# Fitting a minibinder to a helix and loop of Plasmodium DHFR

How does a small protein grip a surface where charged side chains, hydrogen-bonding groups and exposed aromatic rings lie side by side? Covering nonpolar atoms is usually favorable, but polar groups that lose their water need new partners. This site poses that problem on the DHFR domain of bifunctional dihydrofolate reductase-thymidylate synthase from Plasmodium chabaudi. All structures here are computed, so every effect on binding is a prediction rather than a measurement.

Target sequence: DIYAICACCKVLNSNEKAGCFSNKTFKGLGNEGGLPWKCNSVDMKHFSSVTSYVNETNYMRLKWKRDRYMEKNNVKLNTDGIPSVDKLQNIVVMGKASWESIPSKFKPLQNRINIILSRTLKKEDLAKEYNNVIIINSVDDLFPILKCIKYYKCFIIGGASVYKEFLDRNLIKKIYFTRINNAYTCDVLFPDINEDLFKITSISDVYSSNNTTLDFVIYSK

Starting minibinder, 91 residues: SLSAAERAAKFARNVRSLLAEMEEEEAPDVLDFLLEESRKLLKAAGDDDLARQYLELQISLLSEVKASGKVSQKAVADAARKAIDFFEKNQ

Here is the predicted structure of the unmutated complex.
């Protein structure tokens, strides 16, 4: 199972009707290579918590399920070029632009297996301190890695084109969706969510941070 | 190396944790996983009477849930918790 996690705000000066703009359309994902809003510590803590959380007992079940799938389908593992992973962690998958937007002091995202999806980036192009970062050139390259390494859950963390490809291919089981309840200038939008397929199954309490409110929503199939 | 009693206690705590996070659509998989793991641990339990009684009870109750054809989160959780409660009360 693959998950998505995102934070979206309302879009300032949208061509959409005022009603859609004001309270029901959270699509703003980015602006000028960064977030549309100022740093939001509540959302940053939520992102870190969700993407770092592991449950070793539930991992035993997830591994049991994966092993049965591979045995039933006679899947043979090829571990060539796939790093050994001993510690149980989550995987985070991101595009090149998202990787480059992370401040260098936070690269790679700690306590998570970092995978960059890029058609052009090569391992040689990364600084040597990032030698544990995995690069894949296509979404299809992710699946052999998921079959070969120890991991708890796999999260798609952006950007927009990466979210769109996984959503279009129907690869996402749940979307952890933070709703930032203010309008901002945005030049990057989150892809349309097919609400015939995904339904909101969880809504958190409302939180306040930096003169804005937010909540955490889960879309599930 | 853990004793059979220590392995059973760790498994019981782990199962309780798993049940707390189990979602409705996961119940059939959780049921099959718990049955399989309980049977493995029972084979390895040796002569520890309480560990064997716990694992036998858990297998029996979960097998009843599977046989009913009505595999729900509540049914799986209730069956497993009954066995865990028995184990914890008799330690």
């Amino acid at each position: 199972d693959i998950y998505a996690i995102c934070a979206c705000c309302k879009v300032l000066n949208s061509n959409e009707k005022a009603g859609c703009f004001s309270n029901k359309t959270f699509k703003g994902l980015g602006n000028e290579g960064g977030l549309p809003w100022k740093c939001n510590s509540v959302d940053m803590k939520h992102f870190s918590s969700v993407t770092s959380y592991v449950n070793e007992t539930n991992y035993m079940r997830l591994k049991w399920k994966r092993d049965r799938y591979m045995e039933k389908n006679n899947v043979k593992l090829n571990t060539d070029g796939i790093p050994s992973v001993d510690k149980l962690q989550n995987i985070v998958v991101m595009g090149k632009a998202s990787w480059e937007s992370i401040p260098s002091k936070f690269k790679p995202l700690q306590n998570r297996i970092n995978i960059i999806l890029s058609r052009t980036l090569k391992k040689e192009d990364l600084a040597k301190e990032y030698n544990n970062v995995i690069i894949i050139n296509s979404v299809d390259d992710l699946f052999p890695i998921l079959k070969c390494i120890k991991y708890y859950k796999c999260f798609i963390i952006g950007g927009a084109s990466v979210y769109k490809e996984f959503l279009d291919r129907n690869l996402i089981k749940k979307i952890y969706f933070t709703r930032i309840n203010n309008a901002y200038t945005c030049d990057v939008l989150f892809p349309d969510i097919n609400e015939d397929l995904f339904k909101i199954t969880s809504i958190s309490d409302v939180y306040s941070s930096n003169n804005t409110t937010l909540d955490f929503v889960i879309y599930s199939k | 190396s853990l004793s059979a009693a220590e392995r059973a206690a760790k498994f019981a705590r782990n199962v309780r944790s798993l049940l707390a996070e189990m979602e409705e659509e996961e119940a059939p998989d959780v049921l099959d996983f718990l049955l399989e793991e309980s049977r493995k641990l029972l084979k390895a339990a040796g002569d520890d009477d309480l560990a064997r009684q716990y694992l036998e009870l858990q297998i029996s109750l979960l097998s009843e849930v599977k046989a009913s054809g009505k595999v729900s989160q509540k049914a799986v959780a209730d069956a497993a918790r009954k066995a865990i409660d028995f184990f914890e009360k008799n330690q």

The binder's first helix lies by target loop residues Y53 and N55 and the adjoining helical residues T57 and N58. Its second helix meets M60, R61, W64 and K65 farther along the target. Each mutant is compared with its parent, the best design so far.

## The second helix and its surroundings

Binder E36 hydrogen-bonds to target W64 and rests against it, while binder L41 has no lasting target contact. Is the E36P, L41E mutant a stronger or weaker binder than the parent?

Neither: it is predicted to be about on par, and the parent stays. Neither new residue holds the target, and binder D32 leaves W64. New salt bridges may compensate, joining binder E25 and E26 to target K173 and binder D29 to target R68.

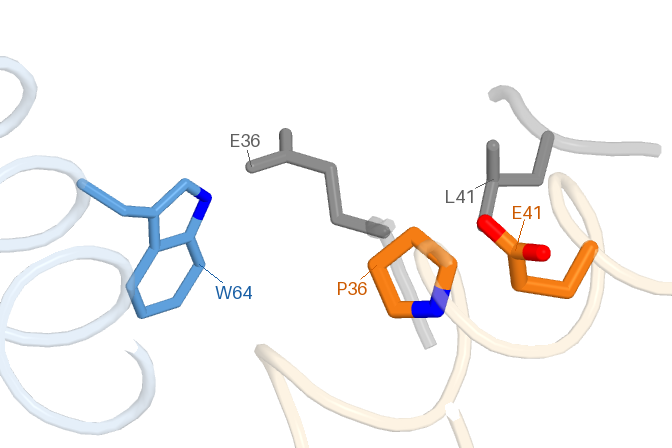
E36P and L41E with target W64, showing old side chains in gray, new ones in orange and target residues in blue. Only one of the repeated predictions is pictured each time, with dashes for its possible hydrogen bonds; the description keeps to bonds found in a majority of the models.

Binder D29 forms a salt bridge with target K65, whereas binder A44 makes no steady contact. Does the binder bind better with D29E and A44S?

No, predicted binding is worse. Glutamate keeps the charge and adds length, but no reliable pose emerges to explain the loss.

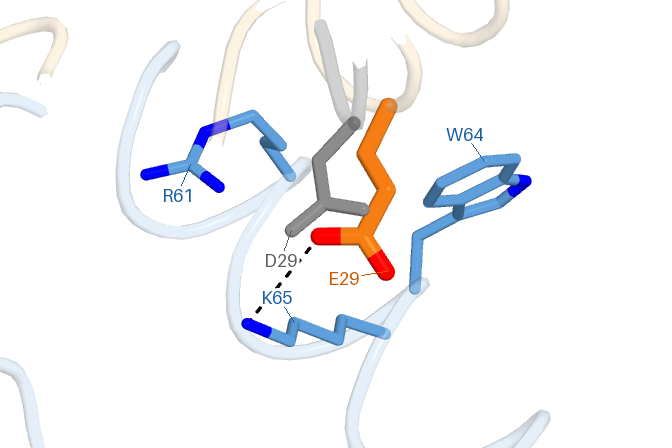
D29E with target R61, W64 and K65.

Binder E25 only grazes target K173. Does E25S, together with D29S at the bridge to target K65, compromise binding?

No, modelled binding is intact, though the parent is kept. S25 has no steady partner, while S29 still touches K65 and hydrogen-bonds to target R61. The salt bridge therefore seems replaceable.

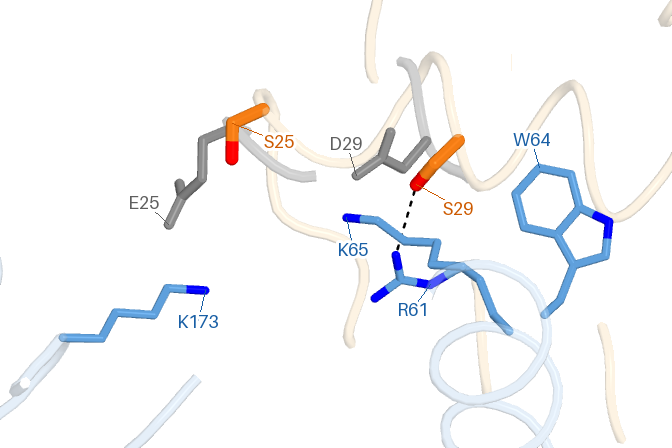
E25S and D29S with target R61, W64, K65 and K173.

## Around target N55, T57 and M60

On the first helix, binder N14 touches target T57, and binder L18 touches T57 and N58. After N14E and L18I, does the binder attach better than before?

Yes, it is predicted to attach far better, and this mutant becomes the parent. I18 keeps leucine's partners. E14 lies against target N55 and T57, making a backbone hydrogen bond with N55 and bonding to both the backbone and side chain of T57. Glutamate's reach and hydrogen-bond acceptors plausibly explain the gain, although the two mutations are not separated here.

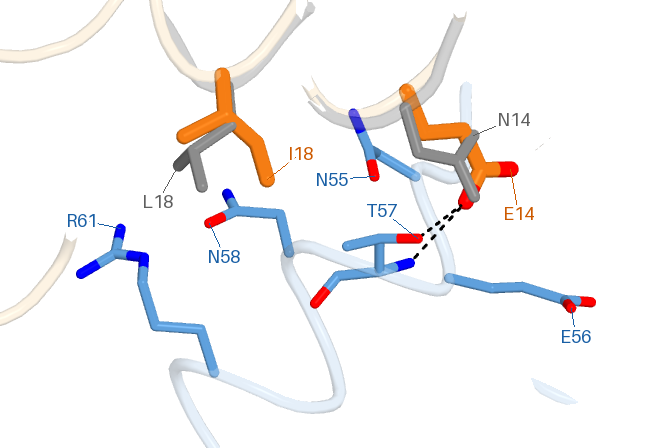
N14E and L18I with target N55, T57 and N58, the old binder overlaid on the new pose.

Binder I18 now covers target T57 and N58, and binder V30 leans on target R61. Would the I18T, V30W mutant bind less well than the parent?

Yes, far less well, by prediction. T18 touches target N55 instead, W30 spreads across T57, N58 and R61, and binder E14 loses its hold on N55 and nears the like-charged target E56. The bulky tryptophan may displace the first helix, though threonine could share the blame.

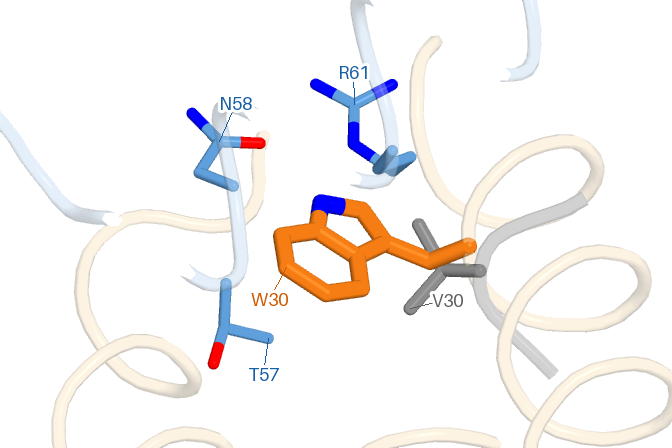
V30W with target T57, N58 and R61.

Binder E14 bonds to target N55 and T57, while binder D29 rests on target K65. Is the E14Y, D29E mutant stronger or weaker than the parent?

It is predicted to be far weaker, with no trustworthy pose. Tyrosine probably cannot reproduce the carboxylate's hydrogen bonds, but D29E has also appeared in an earlier weakened mutant.

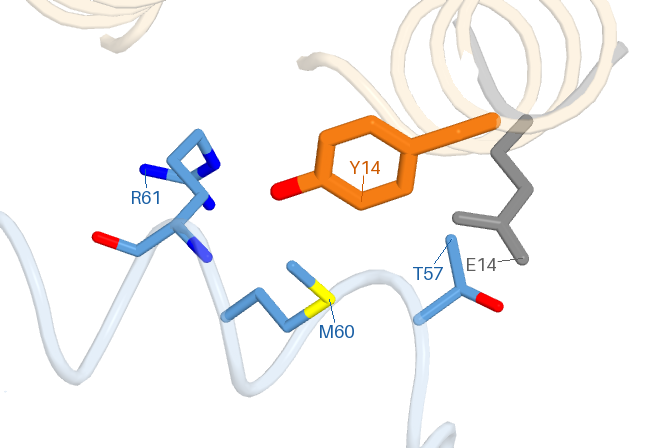
E14Y with target T57, M60 and R61, the old binder overlaid on the new pose.

In the second helix, binder E26 pairs with target R61, and binder F33 nestles among target T57, M60, R61 and W64. Does binding improve with E26D and F33Y?

No, computed binding is worse. D26 pairs with target K173 instead and approaches the like-charged target D1. Y33 loses T57, and binder E14 loses its backbone bond with target N55. Either the shorter acid or the added hydroxyl might unsettle the fit.

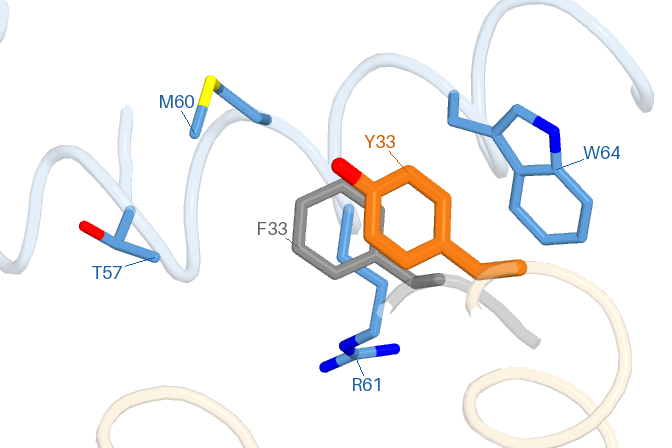
F33Y with target T57, M60, R61 and W64.

Binder E37 touches target M60, and binder E14 holds target N55 and T57. Does combining E37K with the reversal E14N compromise binding?

Yes, predicted binding suffers. The pose shifts, K37 has no steady contact, and N14 touches T57 and M60 without glutamate's hydrogen bonds. This fits a need for E14, although the charge reversal at 37 may contribute.

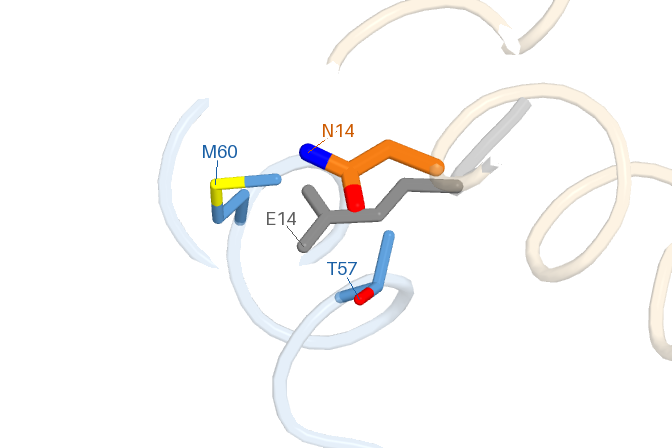
E14N with target T57 and M60, the old binder overlaid on the new pose.

Binder F11 sits against target T57, and binder E37 against target M60. After F11Y and E37Y, does the binder attach better?

Yes, it attaches better in the prediction, and both mutations carry forward. Y11 stays on T57, Y37 merely brushes M60, and binder S17 loses a hydrogen bond to target Y53. These contacts do not explain the gain.

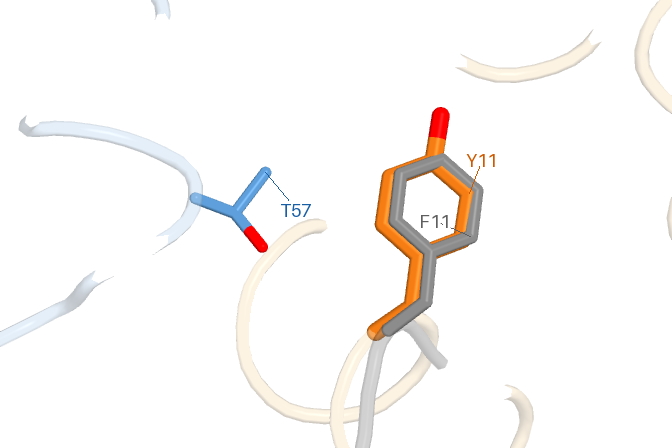
F11Y with target T57.

Binder K10 forms a salt bridge with target E56, beside binder Y11 on target T57. Would the K10H, Y11S mutant bind less well than the parent?

Yes, it is expected to bind less well. Both new side chains scarcely reach those partners, and binder E14 comes close to the negative E56. Losing the ring's packing, the charge pair or both could be responsible.

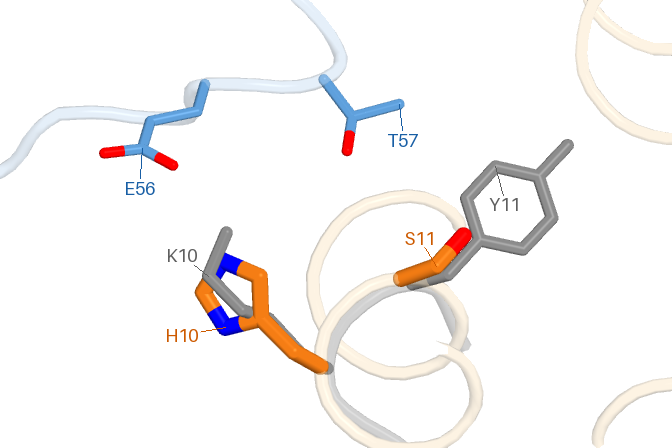
K10H and Y11S with target E56 and T57.

## Across the site from target Y53 to W64

Binder S17 lightly touches target Y53 and N55, while binder E36 hydrogen-bonds to target W64. Does the binder bind better with S17E and E36M?

Yes, predicted binding is slightly better, making this the parent. E17 lies against Y53 and hydrogen-bonds to it and N55, while M36 rests on W64. A longer polar side chain seems to suit the loop, and a nonpolar one the indole ring, but either could supply the small gain.

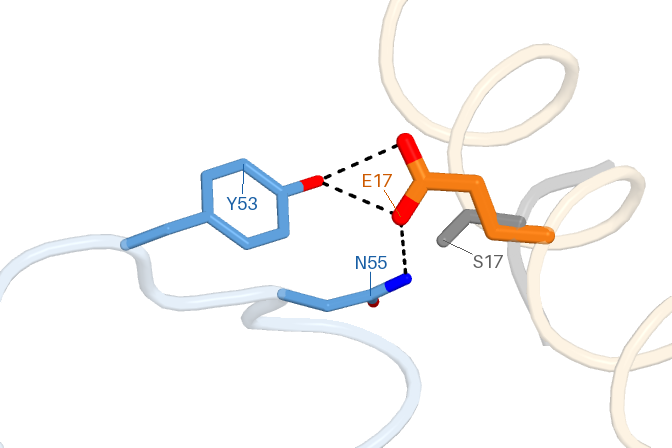
S17E with target Y53 and N55.

Binder K10 still pairs with target E56, and binder M36 lies on target W64. Do K10A and M36L compromise binding?

No, computed binding is about the same, and the parent stays. L36 also covers W64, while A10 gives up the salt bridge. That bridge seems dispensable, pointing toward Y11S in the earlier loss, although a new one between binder D29 and target R68 may compensate here.

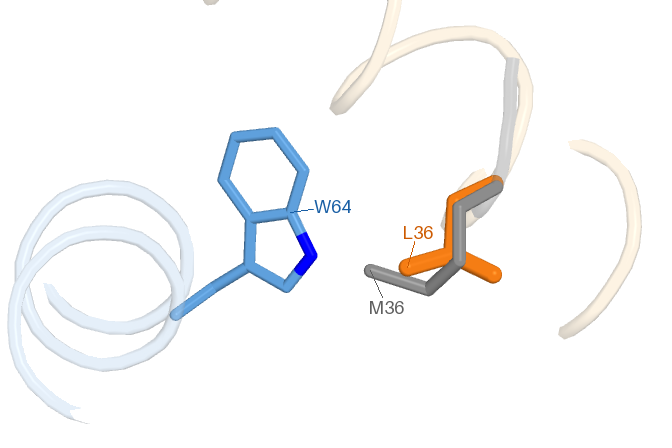
M36L with target W64.

Binder E14 bonds to target N55 and T57, and binder E17 to target Y53 and N55. After E14S and E17Y, does the binder attach better than before?

No, it is predicted to attach far less well. S14 retains only the backbone bond with N55, and Y17 touches Y53 and N55 without hydrogen bonds. Binder E23 gains contacts with target K174 and S220, apparently too little to replace the glutamates' network.

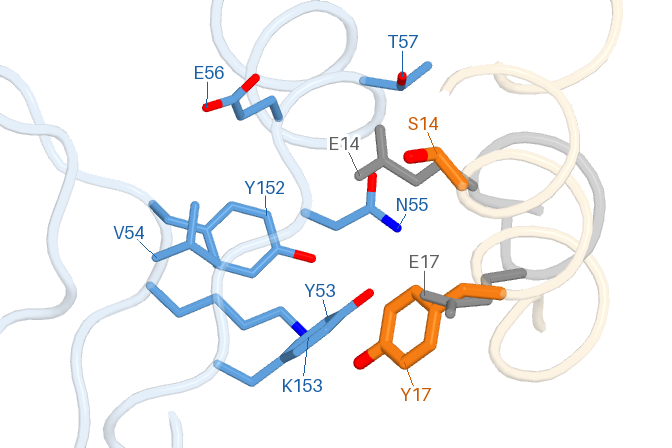
E14S and E17Y with target Y53, N55, T57 and their neighbors.

Binder I18 contacts target T57 and N58, while binder E64, on the third helix, has no steady target partner. Would the I18L, E64K mutant bind less well than the parent?

No, it is expected to bind about as well, and the parent is retained. L18 keeps only N58, and K64 finds no partner. Leucine's acceptability suggests that N14E drove the earlier large gain.

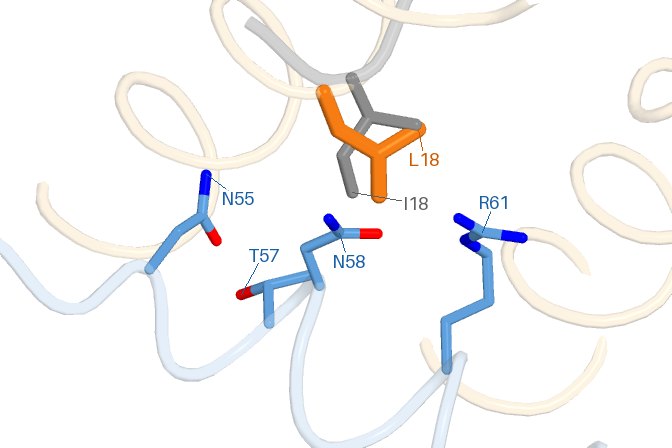
I18L with target N55, T57, N58 and R61.

## The whole interface

The best design carries F11Y, N14E, S17E, L18I, E36M and E37Y. It has a confidently modelled interface and is predicted to bind far better than the start.

Final sequence: SLSAAERAAKYAREVREILAEMEEEEAPDVLDFLLMYSRKLLKAAGDDDLARQYLELQISLLSEVKASGKVSQKAVADAARKAIDFFEKNQ

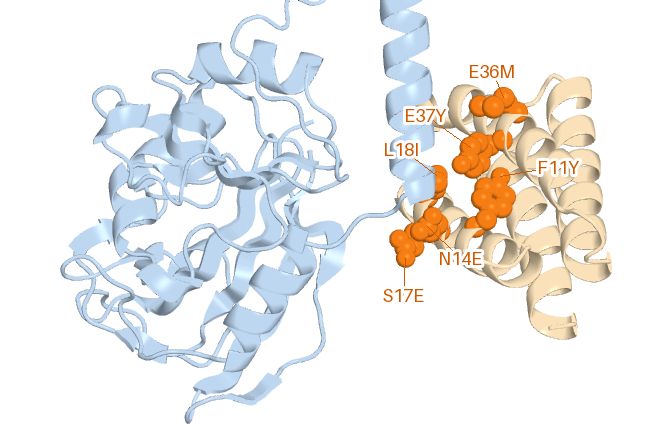
The final complex, with the target pale blue, the binder pale orange and side chains that differ from the start as orange spheres.

The predictions favor a first helix with glutamate at 14, hydrogen-bonding around target N55 and T57. They also favor an aromatic ring at binder position 11 and isoleucine or leucine at 18, with a possible small benefit from glutamate at 17 beside target Y53.

On the second helix, they favor keeping F33 among target T57, M60, R61 and W64, with binder E26 and V30 against R61. Methionine or leucine at 36 suits target W64, and tyrosine is acceptable at 37. The charges at binder positions 10 and 29 appear negotiable.

The predictions argue against replacing E14, shrinking 11 to serine, lengthening D29 to glutamate, or combining I18T with V30W or E26D with F33Y. Each warning rests on paired mutations, so the blame on any single residue remains an inference.